# Side-chain replacements in a minibinder against a bacterial polymerase beta nucleotidyltransferase domain-containing protein

Target sequence: MVKAEIESVVKRYISVLKETGFTIDHAYIYGSCARGDNSSDSDIDIMLVSDMFDTDDDGILSSPWLYTVKVDHRIEPVAVGSRRFKSDTGSPLIEIVKKEGVKIM

Starting minibinder sequence: QKKKKSKIETIEKFERAVAFALEILREMKEFAEQNGFGEEFRKIIKEAKKPAKKILEKVKKIMEQ

Structure prediction before any mutation:
């Protein structure tokens, strides 16, 4: 169960990304914040799923970091392409998110 | 005018380099977790991200001026 304060932060972050021009199809909270065992020092782990991330361009894949600190310094984004999210069975992280992630959008 | 535009382009390149470094640190943490590295190693990675996030915050502030 995700704490209300964490959910609010994540929704604000996604709004900032969309205002900047990101096309975010789905977003999941995972890690300790999704399990509810997070502390005040815990990262806020977010997987962002979008067609725009179906690329090998490091600039695009790292770009969500550009907007973390103006929202909350605990935010830890992972950019995953929609095609990869749907069909990649070899990624332990994607499988964890599919099983235990909390879908925010 | 050209000098100011060149300074902005340089700062933007620096900003993107910091974002890339943060992504590398995130990947290193994931690698460590997948391979059973101890809490000490994960703690070191977490501490390394703090100064990088501070640099990103400062660069963003400069770009807003």
């Amino acid at each position: 169960m995700v704490k209300a304060e964490i959910e609010s932060v994540v929704k604000r972050y996604i709004s900032v990304l969309k205002e900047t021009g990101f096309t975010i199809d789905h977003a999941y909270i995972y890690g300790s914040c999704a399990r509810g065992d997070n502390s005040s020092d815990s990262d806020i782990d977010i997987m962002l799923v979008s067609d725009m991330f179906d690329t090998d361009d490091d600039g695009i894949l790292s770009s969500p970091w550009l907007y973390t600190v103006k929202v909350d310094h605990r935010i830890e984004p992972v950019a995953v392409g929609s095609r990869r999210f749907k069909s990649d069975t070899g990624s332990p992280l994607i499988e964890i998110v599919k099983k235990e992630g909390v879908k925010i959008m | 005018q050209k000098k100011k535009k060149s300074k902005i382009e340089t700062i933007e390149k620096f900003e993107r380099a910091v974002a890339f470094a943060l992504e590398i640190l995130r990947e290193m943490k994931e690698f460590a977790e997948q391979n059973g590295f101890g809490e000490e190693f994960r703690k070191i990675i977490k501490e390394a991200k703090k100064p990088a996030k501070k640099i990103l915050e400062k660069v963003k502030k400069i770009m807003e001026q």

All structures and effects on binding described here are computed, not measured.

## Binder helix 2 near target V69 and E76

The first variant combines K53->R and L56->I in the binder and is predicted to bind far worse than the starting design. Originally, K53 hydrogen-bonds to the backbone of target H73 and forms a salt bridge with target E76, while L56 rests against target L66 and V69. The variant cannot be placed reliably on the target, so its contacts are unknown. Both replacements conserve chemical character, which suggests that shape matters here, but neither can be blamed separately.

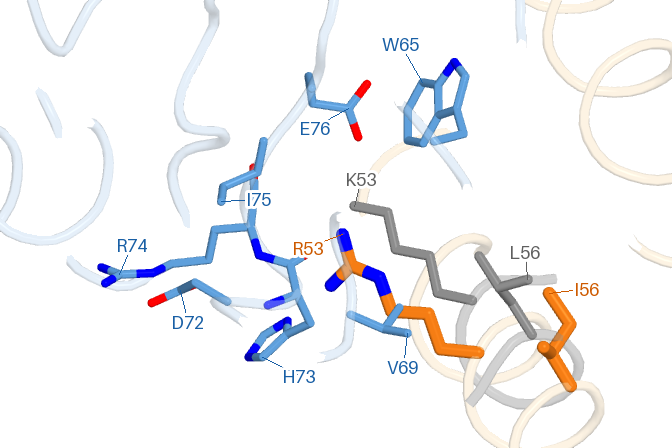
K53->R and L56->I, overlaid on the earlier design's pose near target V69, H73 and E76, with old side chains gray, new ones orange and target residues blue. These views use one predicted model apiece and draw its polar contacts as dashes; the text follows the consensus of the predictions, so the two can differ.

With L56->R alone, predicted affinity falls sharply, and again no reliable bound arrangement emerges. A charged guanidinium group is probably a poor substitute for leucine against the nonpolar target residues L66 and V69. The starting design remains the running best.

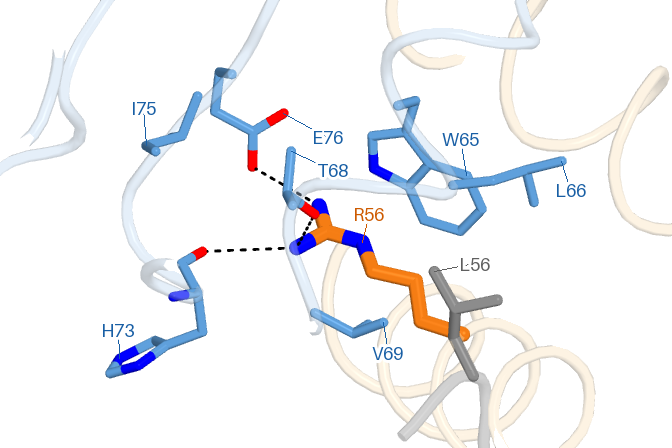
L56->R beside target W65, L66 and V69.

## The target surface from D58 to K70

F20->I, in binder helix 1, is predicted to improve binding and is carried forward. Both side chains lie against target D58, but the neighboring binder residue A19 gains contact with target S62. Removing the bulky ring may let the helix settle closer to the target.

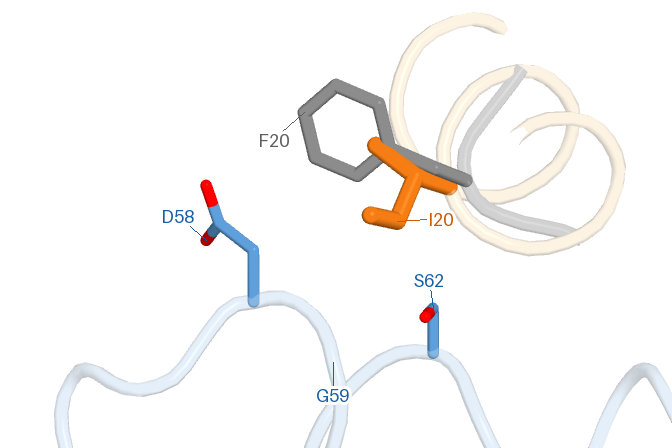
F20->I with target D58, G59 and S62.

The pair E15->A and K60->D is computed to be favorable and joins the running best. In helix 1, E15 lies against target L66, which the alanine only grazes. In helix 2, K60 by this stage only brushes target L66 and Y67, whereas D60 contacts target V69 and K70 and forms a salt bridge with the latter. Placing an acid next to a target lysine is a plausible source of the gain, although neither replacement is tested alone.

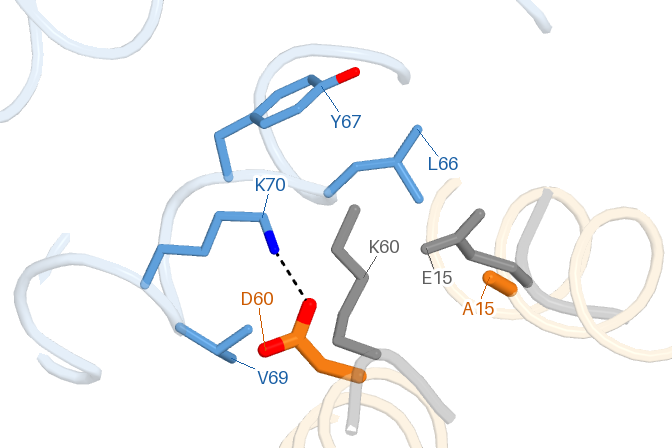
K60->D and E15->A with target L66, Y67, V69 and K70.

## Along binder helix 1

Q34->I leaves predicted affinity about the same and is not kept. Glutamine and isoleucine both touch target P92, so a more hydrophobic side chain appears to add little at this edge of the interface.

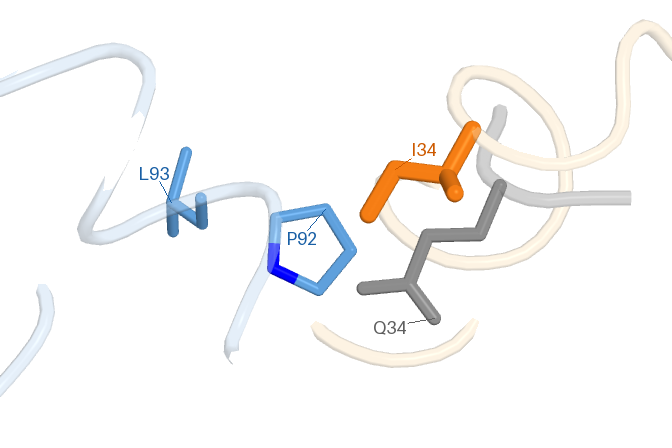
Q34->I near target P92 and L93.

R26->N is computed to be neutral, and the arginine stays. R26 reaches across target W65 and V78, while the shorter asparagine hydrogen-bonds to the backbone of target P77. Binder I20 gains contact with target D58 and G59, and binder E23 with target L61. However, E23 loses its hydrogen bond to target W65, and binder K49 its packing against target E76. These gains and losses may roughly cancel.

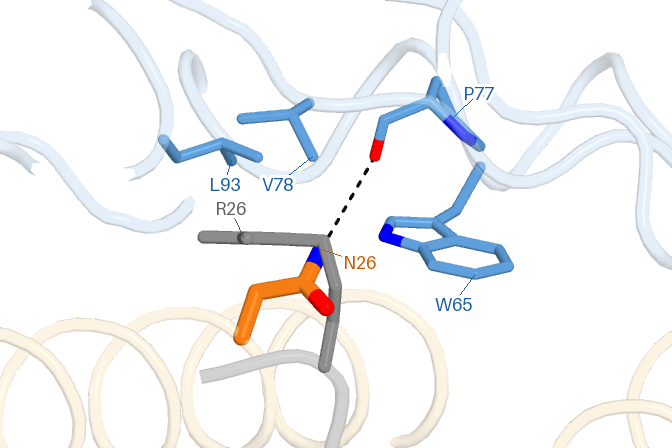
R26->N among target W65, P77, V78 and L93.

The I20->V variant is predicted to bind about as well as the running best, which is retained. In the current model I20 only skims target D58 and S62, and valine does the same. The extra carbon of isoleucine seems to contribute little.

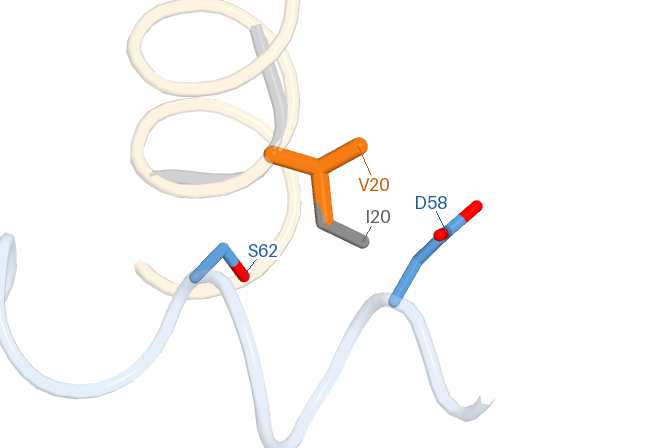
I20->V opposite target D58 and S62.

Predicted affinity rises with A32->G, and this variant becomes the running best. Neither alanine nor glycine makes a lasting contact with the target from this helix 1 position, so the contacts do not explain the gain. Glycine usually destabilizes helices, which makes the result hard to generalize.

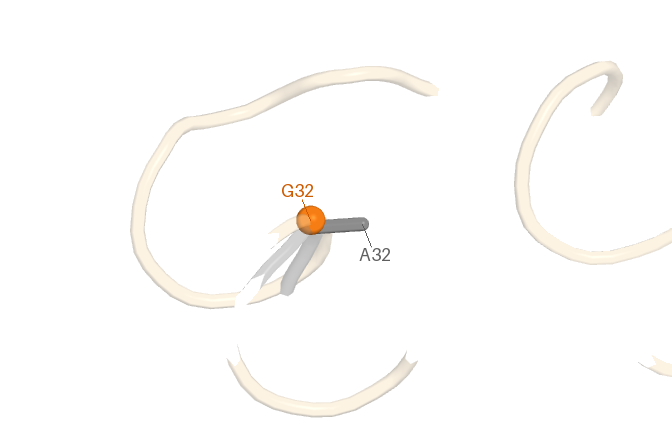
A32->G, with no target residue close enough to be drawn.

E30->N has no clear effect on predicted binding and is not adopted at this step. E30 leans on target L93, which the shorter asparagine hardly reaches, while binder K29 gains a salt bridge to target D45. The new ion pair may offset the reduced packing.

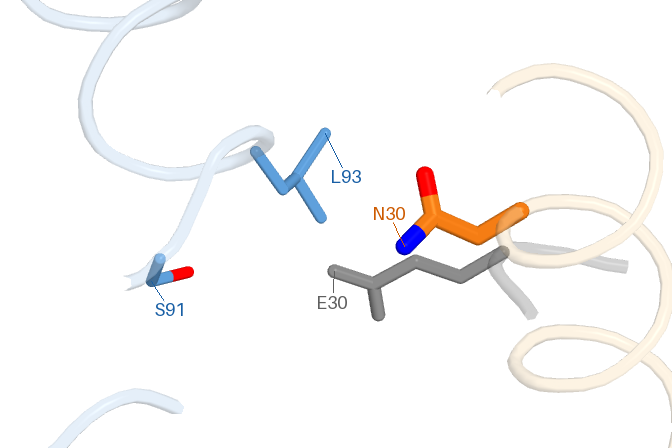
E30->N near target S91 and L93.

Combining R16->E with E30->N gives a variant level with the running best by the score, and it is set aside. R16 makes only glancing contact with target L66, whereas E16 sits against target G59 but brings its negative charge near target D57. Here N30 keeps the contact that E30 makes with target L93. Binder K29 gains salt bridges to target D45 and E76, binder I20 gains contact with target D58, and binder E23 loses contact with target S62. Charge repulsion and the lost contact may cancel the additions.

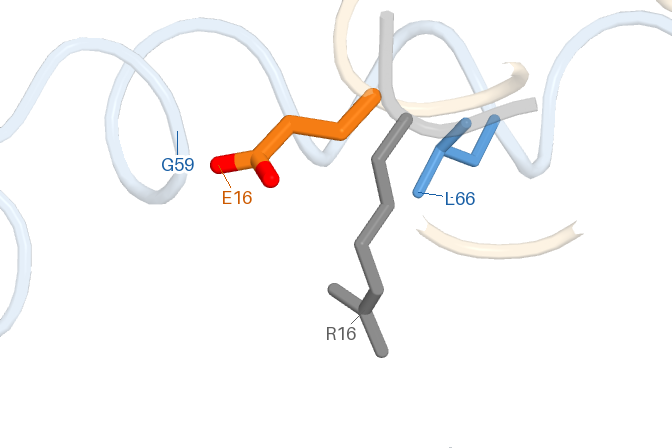
R16->E with target G59 and L66.

## Around target W65 and V69

Together, L22->M in helix 1 and E57->N in helix 2 are predicted to impair binding, and both are discarded. Methionine lies against target W65 as leucine does, but N57 largely gives up the contact that E57 makes with target V69. Binder L56 also loses contact with target L66, although binder R26 gains contact with target W65. Looser packing along helix 2 could explain the decline, but the effects of the two replacements cannot be separated.

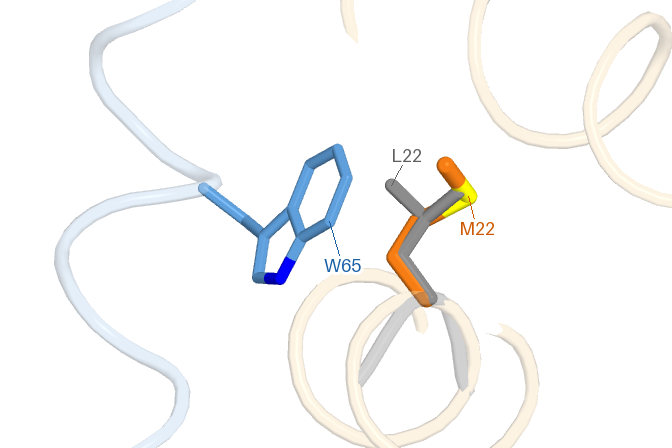
L22->M against target W65.

The charge reversal E57->K makes little difference to predicted affinity, so E57 is retained. Both side chains rest on target V69. This suggests that a side chain long enough to reach the valine matters more here than the sign of its charge.

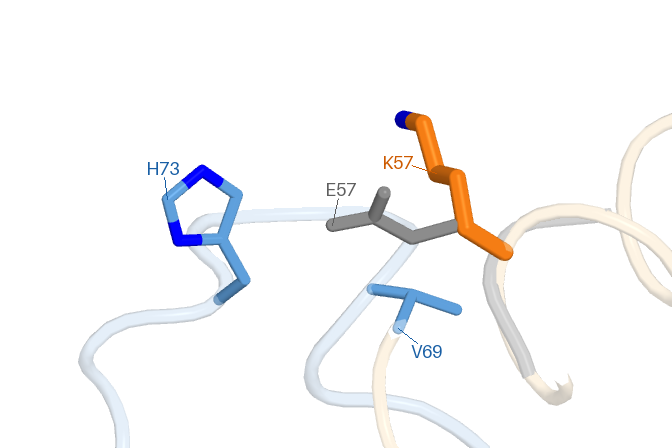
E57->K beside target V69 and H73.

The variant with E30->N and K49->M is superior by the score and becomes the running best. K49, in helix 2, lies along target E76 and forms a salt bridge with it, whereas M49 packs against target W65. Binder R26 also gains contact with that tryptophan, and binder K29 picks up a salt bridge to target E76. N30 retains only a trace of the glutamate's contact with target L93.

Because E30->N alone is neutral on the same background, the gain likely comes from K49->M, by itself or in concert with N30. A flexible, nonpolar methionine suits an indole ring, and the target acid still has a lysine partner.

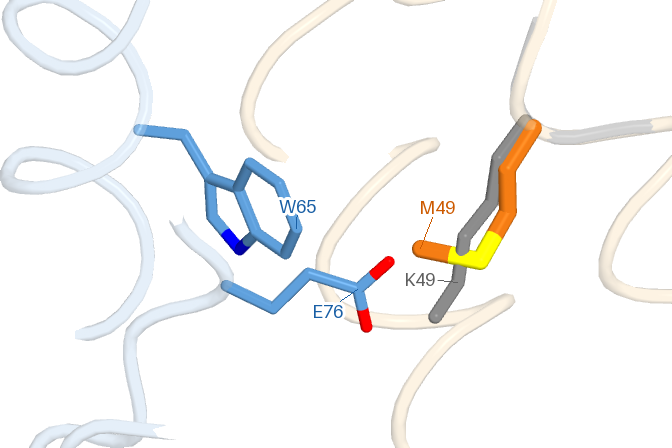
K49->M with target W65 and E76.

## Binder positions outside the contact surface

K58->T, in helix 2, is computed to be neutral and is not kept. Neither residue engages the target consistently, which fits the lack of effect.

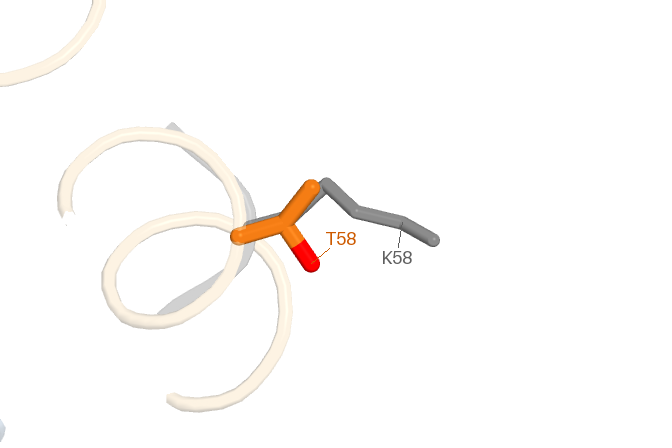
K58->T, with no target residue near enough to show.

Predicted affinity holds steady with K43->D, and the running best is unchanged. This helix 2 position has no persistent target contact with either residue, so the reversed charge probably has little to act on.

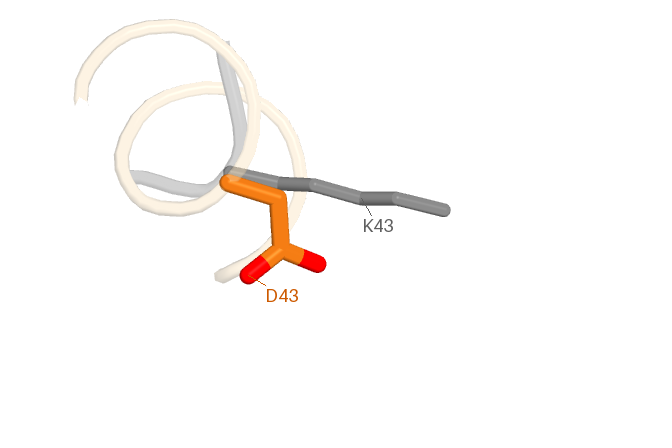
K43->D, with no target residue within drawing distance.

Q1->N, in the binder's N-terminal loop, is predicted to bind neither better nor worse and is not carried forward. Neither amide holds a contact with the target. A salt bridge appears elsewhere, between binder E64 and target K70, but brings no evident benefit.

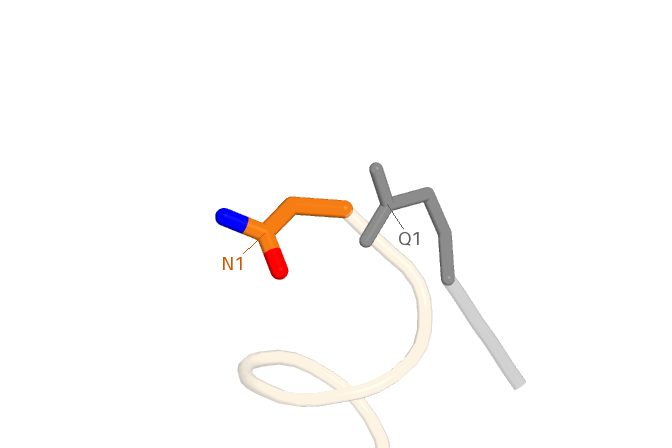
Q1->N, with no target residue close enough to appear.

## Binder helix 1 across target S62 and W65

The pair E23->A and R26->N leaves predicted binding essentially unchanged and is not adopted. A23 keeps the glutamate's contact with target S62 but cannot hydrogen-bond to target W65. N26 touches target W65, as the arginine does, but no longer reaches target V78. Meanwhile, binder I20 gains contact with target D58 and S62, and binder K29 forms a salt bridge with target D45. As with R26->N alone, neighboring contacts may compensate for the shorter side chains.

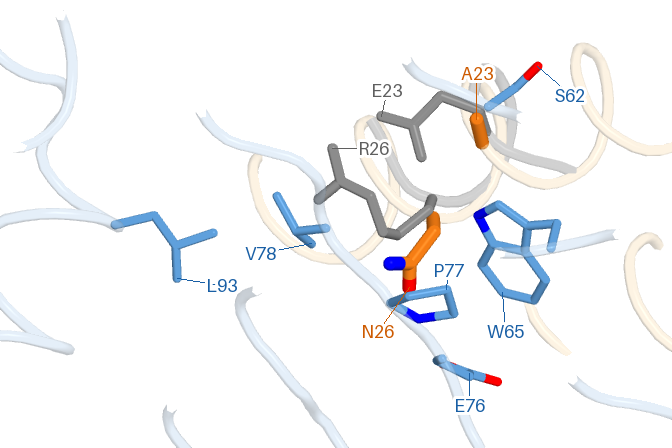
R26->N and E23->A near target S62, W65 and V78.

## The complete interface

The best design overall carries E15->A, F20->I, E30->N, A32->G, K49->M and K60->D. It is predicted to bind far better than the starting design, and its interface is modelled with confidence.

Final minibinder sequence: QKKKKSKIETIEKFARAVAIALEILREMKNFGEQNGFGEEFRKIIKEAMKPAKKILEKVDKIMEQ

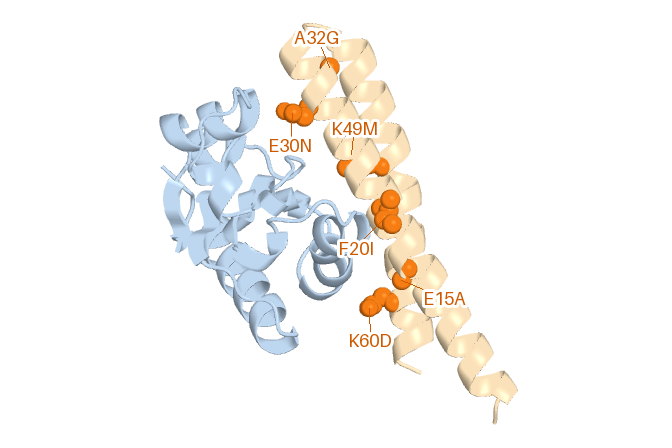
The whole final complex, with the target pale blue, the binder pale orange and side chains that differ from the start as orange spheres.

The predictions favor a binder that covers target W65, L66 and V69 with nonpolar side chains. Binder L22 and M49 meet the tryptophan, the small A19 fits against target S62 and L66, and L56 spans target L66 and V69. At binder position 20, a compact branched residue is preferred to phenylalanine. Position 57 accepts a long side chain of either charge.

Around this patch, the predictions favor complementary charges: binder D60 for target K70, and binder lysines 29, 46 and 53 for target D43 and E76, with K53 also hydrogen-bonding to the backbone of target H73. Binder positions 23, 26 and 34 touch the target but tolerate the replacements tried, and glycine is favored at position 32 for reasons the contacts do not reveal.

The changes to avoid, by these predictions, are arginine at binder position 56, the seemingly conservative pair K53->R and L56->I and, less severely, L22->M with E57->N. An added salt bridge does not by itself ensure higher predicted affinity, since several variants gain one without improving.